A minibinder against the ClpC subunit of Hymenobacter

The starting design was a 66-residue helical minibinder that lay with its second and third helices against the target, ClpC, the ATP-binding subunit of the ATP-dependent Clp protease from Hymenobacter. All structures here were models, and every rise or fall in binding was computed, with no experiment to confirm it.

The target sequence, possibly just one domain of the protein, was: MFSFFRKKRPTPLVFSSGLLQVISTSRIEALRLDNDFVAVPHVVLAMLREEDTTVVPALEQLLVSPLLFEYRLASEVAGIRLTNKRPSPTARLPLTIELEDMIRQSYEVAALLEAPEVEALHVLLPMLRQTDSTAALAASEFGLTHNVLVEWLRREGA

The starting binder was: SPDEERARELQRQGREADEANDLERFIALMNEMFDLAVRTGTPEAKESSHDFLHAYFDLPARNQPQ

This is the structural model for those sequences.
Amino acid sequence: MFSFFRKKRPTPLVFSSGLLQVISTSRIEALRLDNDFVAVPHVVLAMLREEDTTVVPALEQLLVSPLLFEYRLASEVAGIRLTNKRPSPTARLPLTIELEDMIRQSYEVAALLEAPEVEALHVLLPMLRQTDSTAALAASEFGLTHNVLVEWLRREGA
Amino acid sequence: SPDEERARELQRQGREADEANDLERFIALMNEMFDLAVRTGTPEAKESSHDFLHAYFDLPARNQPQ
Repeated sequence: MFSFFRKKRPTPLVFSSGLLQVISTSRIEALRLDNDFVAVPHVVLAMLREEDTTVVPALEQLLVSPLLFEYRLASEVAGIRLTNKRPSPTARLPLTIELEDMIRQSYEVAALLEAPEVEALHVLLPMLRQTDSTAALAASEFGLTHNVLVEWLRREGA
Repeated sequence: SPDEERARELQRQGREADEANDLERFIALMNEMFDLAVRTGTPEAKESSHDFLHAYFDLPARNQPQ
């Protein structure tokens, strides 16, 4: 009887060390691009710079050029500031609401996929689900859509 | 509610871990808060999980990454 099962997960999820590193790096990407906030493009850029993650190999298998995708994502945010003041390198940078929701949704996605941890690839799924966002539109130019990534993950996890 | 009380306790402990620069403990508390937020849907846990993320995003400013 399944009255206690809302999900198929018997054990709690944790953020993987790779995803935690991506999160740390995304602030560096924001400052590099002269932004005073952290948004979805910065997290994806951080994924692309972490060459030992599964993100770059997955994109290459999906025929998405990581270098061209980096350039495209950077062009969405480069030089944009919410304020007229340059942030200190030690200042707290606000996160966009979309980014906060995306990270939370990545935990939910990993749980639904019965993954052992929340990985960087699980963050891409909620990003691509927001089809009217600039990041998802940019990804679609390279043929990277939510359905494409879901099918890729299903084949690799089977 | 017990879930709201748990979320407040996790948030308090998270602040303590952050102030102490106890990264391992902070990450463990963040994982527990996200688990609570996803399992229960508790508004307090959801809000606090975003607070944890914000603090984690700022860690490179205090401790330079490799």

On the binder's second helix, I27 and M30 rested against the target's L20 and F15, while N31 touched V14 and hydrogen-bonded to the backbone of F15. Binder F34 sat among target F15, I103, R104 and Y107. Further along, binder D35 hydrogen-bonded to Y107, and binder V38 leaned on Y107 and E108.

On the third helix, H50 hydrogen-bonded to the target's E100, L53 met I103, and H54 lay along a target loop carrying R92, P94 and L95. Binder Y56 and F57 covered a hydrophobic patch around target I23, and binder D58 formed salt bridges with R27 and R92. Each mutant was made from the best design so far, which we will call the reference, and compared with it. Mutations always refer to the binder.

We began with N31Q, and predicted binding was weaker. The asparagine had touched the target's V14 and bonded to the backbone of F15. Glutamine offers the same amide on a longer arm, but the mutant could not be placed reliably on the target, so there were no new contacts to explain the result. The starting design remained the reference.

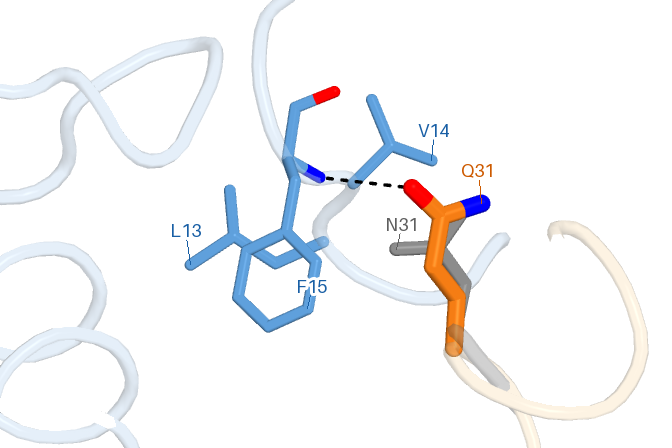
N31Q beside target L13, V14 and F15, with the old side chain in gray, the new one in orange and the target's residues in blue. Throughout, dashed lines are the polar contacts of just the one model drawn; only those that persist from model to model count as bonds in the text.

With P60A, on the third helix, the modelled interface improved. The proline had rested against target S24, which the alanine only grazed. Elsewhere, binder H50 gained a hydrogen bond to the backbone of E100 and binder L53 reached I23, while F57 lost some hydrophobic contacts and D58 lost its salt bridge to R27. Proline strains a helix and alanine suits one, so the benefit may have come from how the helix settled. This mutant became the reference.

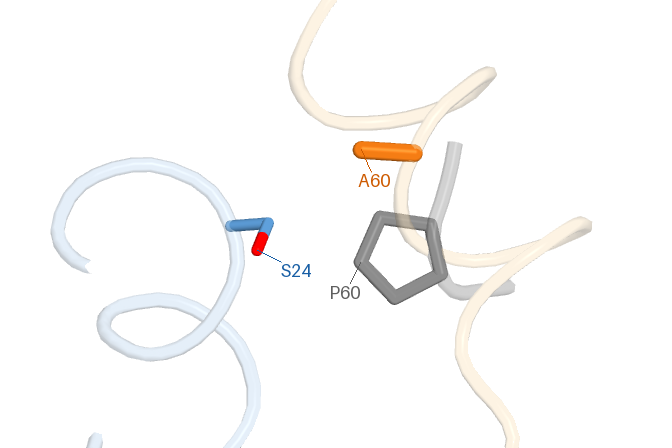
P60A near target S24, with the old binder laid onto the new pose.

N31Q, tried on this new background, was a far poorer predicted binder. Asparagine again had its contact with target V14 and its bond to the F15 backbone, and again the glutamine version had no dependable placement from which to read a cause. N31 stayed.

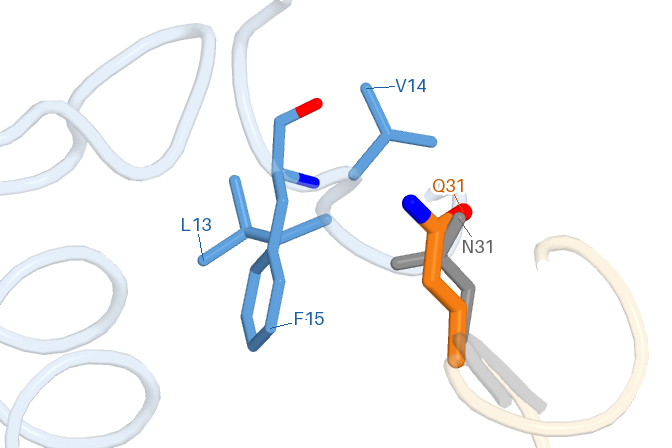
N31Q next to target L13, V14 and F15.

Computed binding went down sharply with L53Q. In the reference, this third-helix leucine was surrounded by the target's I23, L95, E100 and I103. The mutant's position on the target was too uncertain to describe, but a polar amide would plausibly be a poor guest among so many hydrophobic side chains. We kept the leucine.

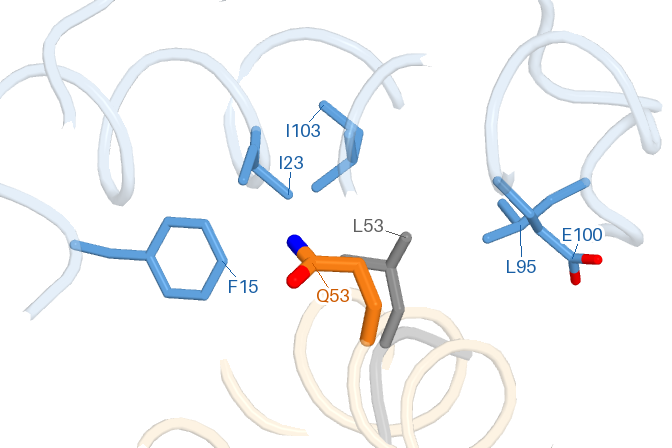
L53Q among target F15, I23, L95, E100 and I103, with the variant laid onto the earlier design's pose.

K46G, earlier on the same helix, made the modelled interface deteriorate. The lysine had lain against target R104, despite their shared positive charge. Glycine kept no consistent contact with the target, and binder F34 lost touch with I103 while H50 lost its bond to the E100 backbone. Whatever the lysine contributed apparently outweighed the repulsion, and glycine may also have loosened the helix. The mutation was dropped.

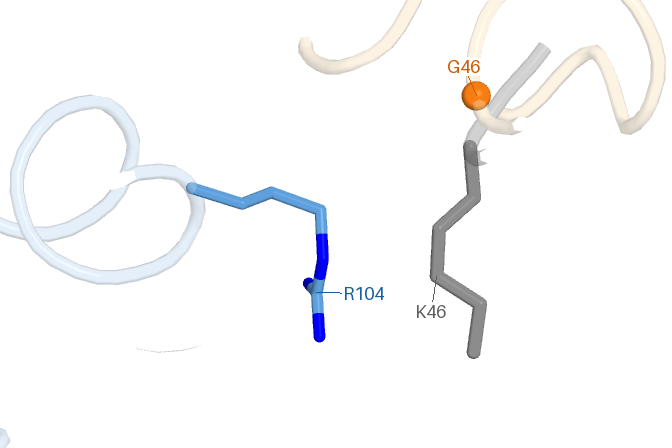
K46G opposite target R104.

For F34V, predicted binding was much weaker. From the middle of the second helix, the phenylalanine ring had spanned the target's F15, I103, R104 and Y107. The valine mutant gave no trustworthy binding arrangement. A short, branched side chain probably could not fill the space between those residues, and the reference was unchanged.

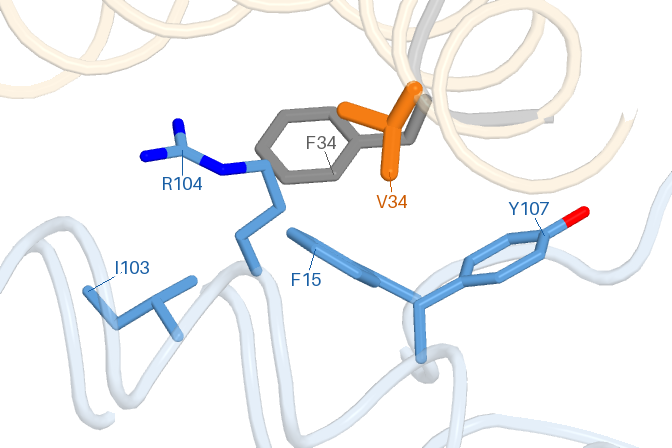
F34V with target F15, I103, R104 and Y107.

H54N gave a better predicted binder. The histidine had been resting on P94 and L95 in the target loop. Asparagine kept the L95 contact and added hydrogen bonds, one to E100 and a backbone-mediated one with R92, although binder L53 no longer touched E100. A compact amide seemed well suited to this spot, where a loop and an acidic side chain both offered polar partners. We carried N54 forward together with A60.

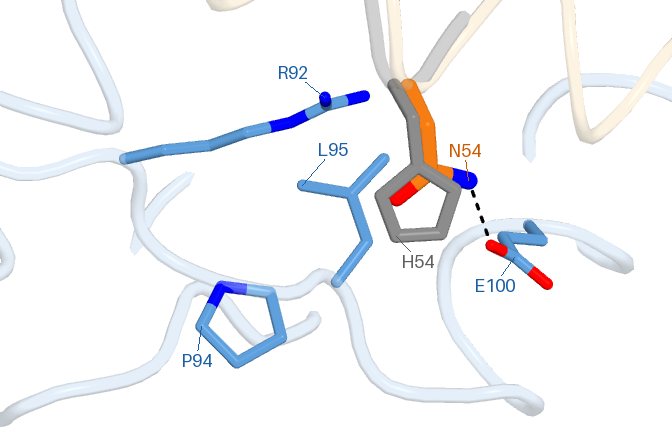
H54N with target R92, P94, L95 and E100.

The modelled interface deteriorated badly with V38I. On the second helix, the isoleucine met the same target residues as the valine had, Y107 and E108. Binder A60 gained contact with S24, but binder F34 lost I103, and both D35's contact and N31's backbone hydrogen bond with Y107 disappeared. The extra carbon may have nudged the helix out of place, though the local contacts alone did not explain so large a drop. Valine was retained.

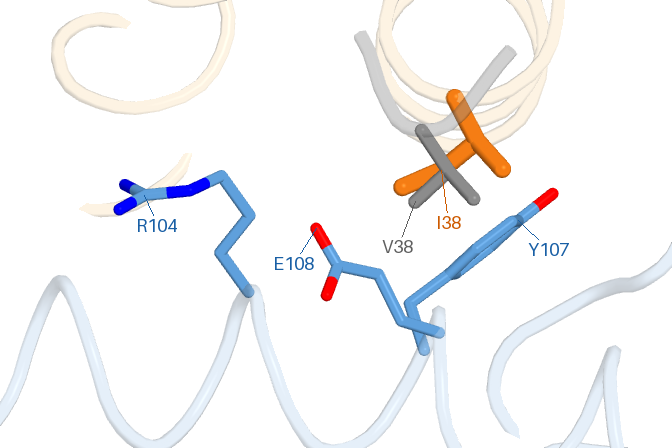
V38I against target R104, Y107 and E108.

N54I sent computed binding steeply down. Isoleucine touched the target's L95 and E100, but the asparagine's hydrogen bonds with E100 and R92 were gone. The second helix also lost the same contacts with I103 and Y107 as in the previous mutant. Taken with the histidine result, this suggested that the site rewarded a small hydrogen-bonding group more than a bulkier or greasier one. N54 stayed.

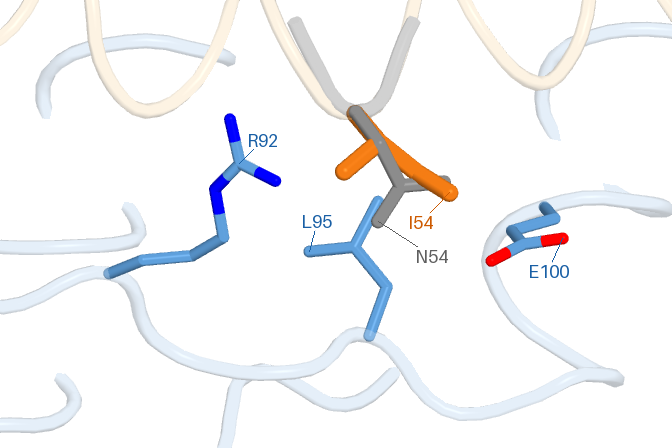
N54I with target R92, L95 and E100.

With K46L, predicted binding was far weaker. Leucine removed the like-charge pairing with target R104 but hardly reached that residue, and the same second-helix contacts with I103 and Y107 fell away. Both glycine and leucine had now given up the close contact with R104, which hinted that lysine's long reach mattered more than its charge cost. The lysine remained.

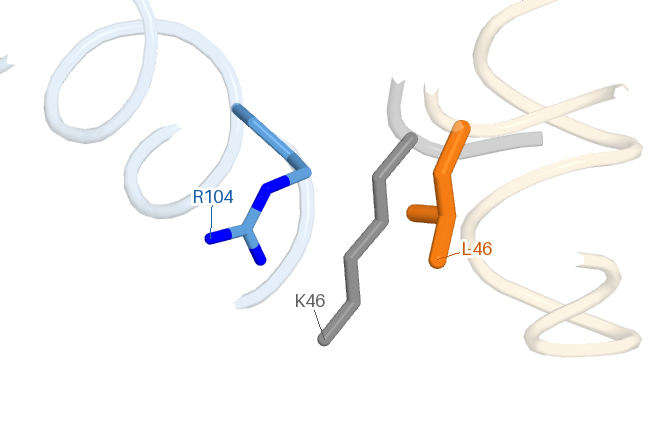
K46L opposite target R104.

Computed binding went up with F34Y. Tyrosine occupied the same place as phenylalanine, against target F15, I103, R104 and Y107. Together with the valine result, this pointed to a need for a large aromatic ring, but no hydrogen bond appeared for the hydroxyl, and the contacts did not explain the gain. Binder H50 even lost a contact with D101, and N31 and D35 lost their links to Y107. Those links to Y107 therefore seemed dispensable, and were unlikely to explain the earlier declines by themselves. Y34 joined the reference.

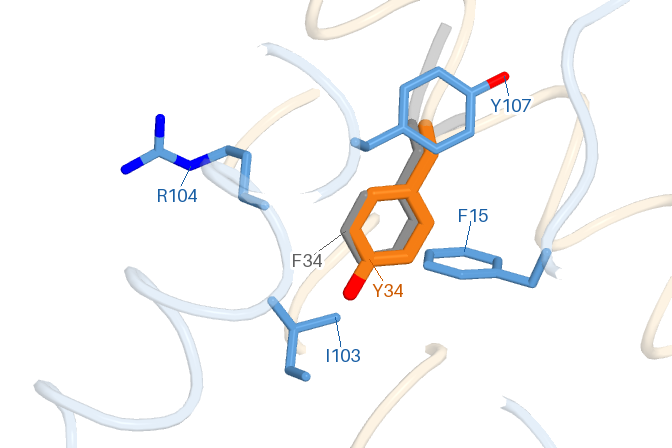
F34Y with target F15, I103, R104 and Y107.

We then returned to N31Q, and predicted binding was essentially unchanged. This time the glutamine could be placed: it kept the contact with target V14 and the bond to the F15 backbone, and also leaned on F15. Binder E32 reached target P12, and binder Y56 hydrogen-bonded to S24. The longer amide could evidently fit, so its effect appeared to depend on the rest of the design. The added contacts brought no advantage, and N31 was kept.

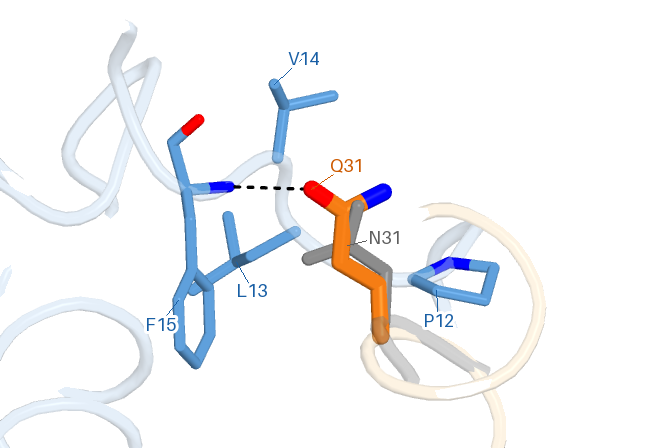
N31Q alongside target P12, L13, V14 and F15.

R39Y, on the second helix, produced a poorer predicted binder. The arginine had touched R9 near the target's N-terminus, and tyrosine touched both K7 and R9. Replacing a positive charge with a ring next to this basic stretch might have looked helpful, and the contacts offered no reason for the decline. The mutation was not kept.

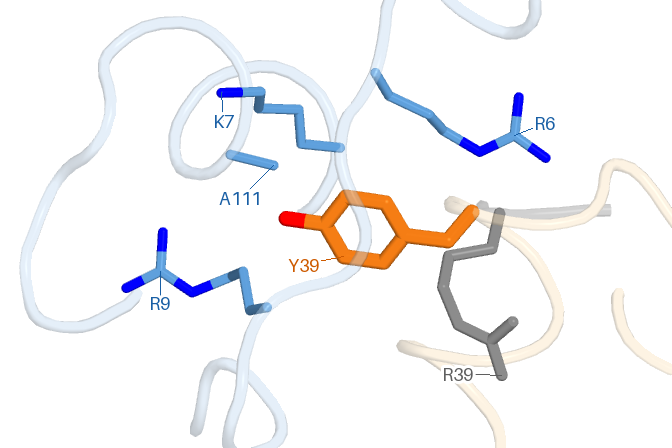
R39Y near target R6, K7, R9 and A111.

After F57V, predicted binding was stronger. The phenylalanine had touched the target's I23, R27, V38 and L95, whereas valine touched only R27 and L95. Meanwhile, binder N54 gained a hydrogen bond to the backbone of L95. The smaller side chain may have let the third helix sit more comfortably against the loop, which would outweigh the lost hydrophobic contact. This mutant became the reference.

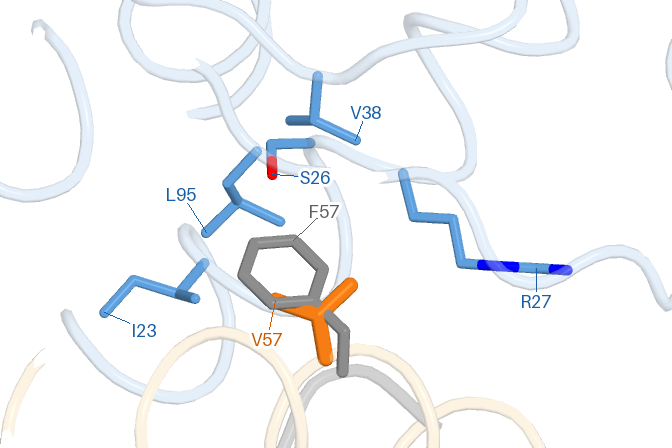
F57V with target I23, S26, R27, V38 and L95.

D58W, at the next position along, caused a large deterioration in the modelled interface. The aspartate had simply rested against target R92. Tryptophan spread over the target's R27, V38, R92, L93 and L95 and bonded to the L93 backbone, but the whole binder shifted. Although H50, Y56 and V57 gained contacts on the third helix, I27, M30 and N31 on the second lost their hold on target L20, F15 and V14. The bulky ring seemed to win its own site at the expense of the other helix, and D58 stayed.

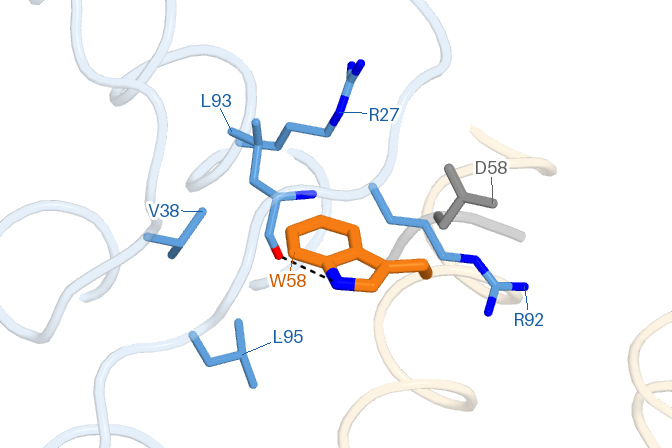
D58W with target R27, V38, R92, L93 and L95.

A61R left computed binding about where it was. The alanine, late in the third helix, had touched target R27. Arginine kept that contact and reached T90, but also brought a positive charge close to R27. The gain and the penalty may have cancelled, and we kept alanine.

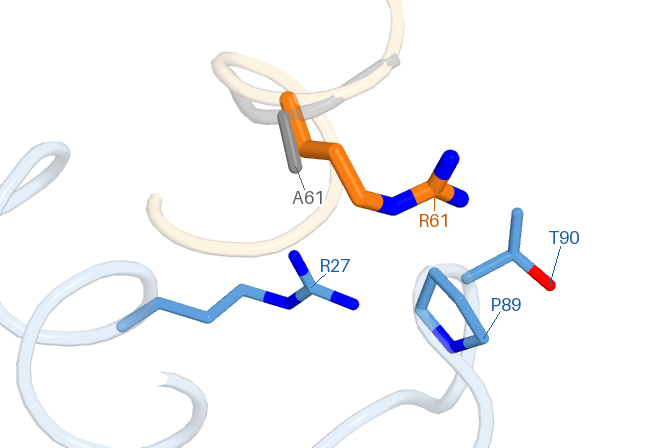
A61R near target R27, P89 and T90.

With A61V, predicted binding was weaker. Valine touched target R27 just as alanine had, so the contacts did not account for the difference. Size alone was an unlikely cause, since arginine had been tolerated. Valine branches close to the backbone and suits a helix less well than either, which may have mattered. Alanine stayed.

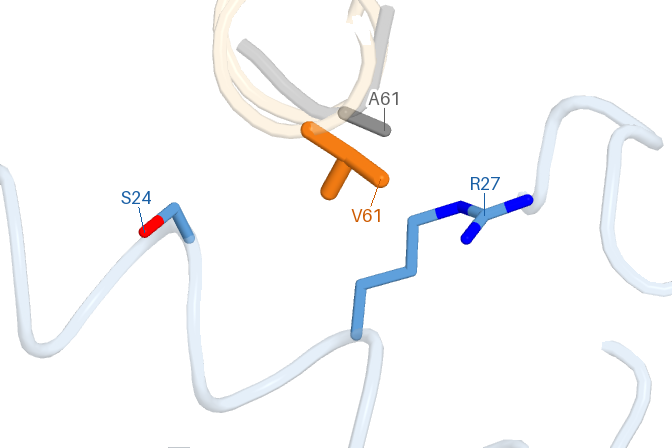
A61V near target S24 and R27.

The best design overall carried P60A, H54N, F34Y and F57V. It was a far better predicted binder than the starting design, and its interface was modelled with confidence.

Its sequence was: SPDEERARELQRQGREADEANDLERFIALMNEMYDLAVRTGTPEAKESSHDFLNAYVDLAARNQPQ

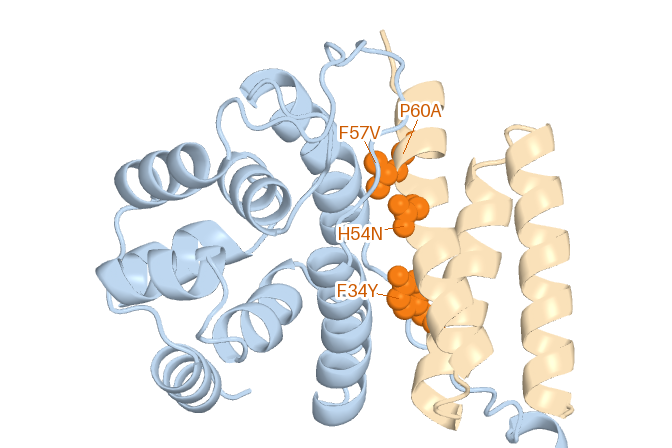
The whole final complex, with the target in pale blue, the binder in pale orange and the side chains that differ from the start as orange spheres.

So what did this target want from a binder? The predictions favored two helices seated together, with hydrophobic anchors on each. On the second helix, that meant an aromatic ring at position 34, preferably tyrosine, among target F15, I103, R104 and Y107, and a valine at 38 against Y107 and E108. Asparagine at 31 bonded to the target's F15 backbone, and glutamine never bettered it. Binder I27 and M30 covered L20 and F15, though neither was varied.

On the third helix, the predictions favored leucine at 53 against target I23, L95 and I103, and a small amide at 54 to hydrogen-bond with E100 and the L95 backbone. Lysine at 46, reaching target R104, did better than either shorter replacement. Binder H50 and Y56, also unvaried, added hydrogen bonds to E100 and R104 and to the L20 backbone, respectively. Further along, modest side chains were preferred: valine at 57, aspartate at 58, and alanine at 60 and 61, although arginine was tolerated at 61.

The predictions argued against shrinking the ring at 34 to valine, putting a polar group at 53 or a hydrophobic one at 54, and using proline at 60 or valine at 61. They also disfavored extra bulk at 38 or 58 and tyrosine at 39. Added contacts were a poor guide to computed binding, above all when they came at the cost of the other helix's hold on the target.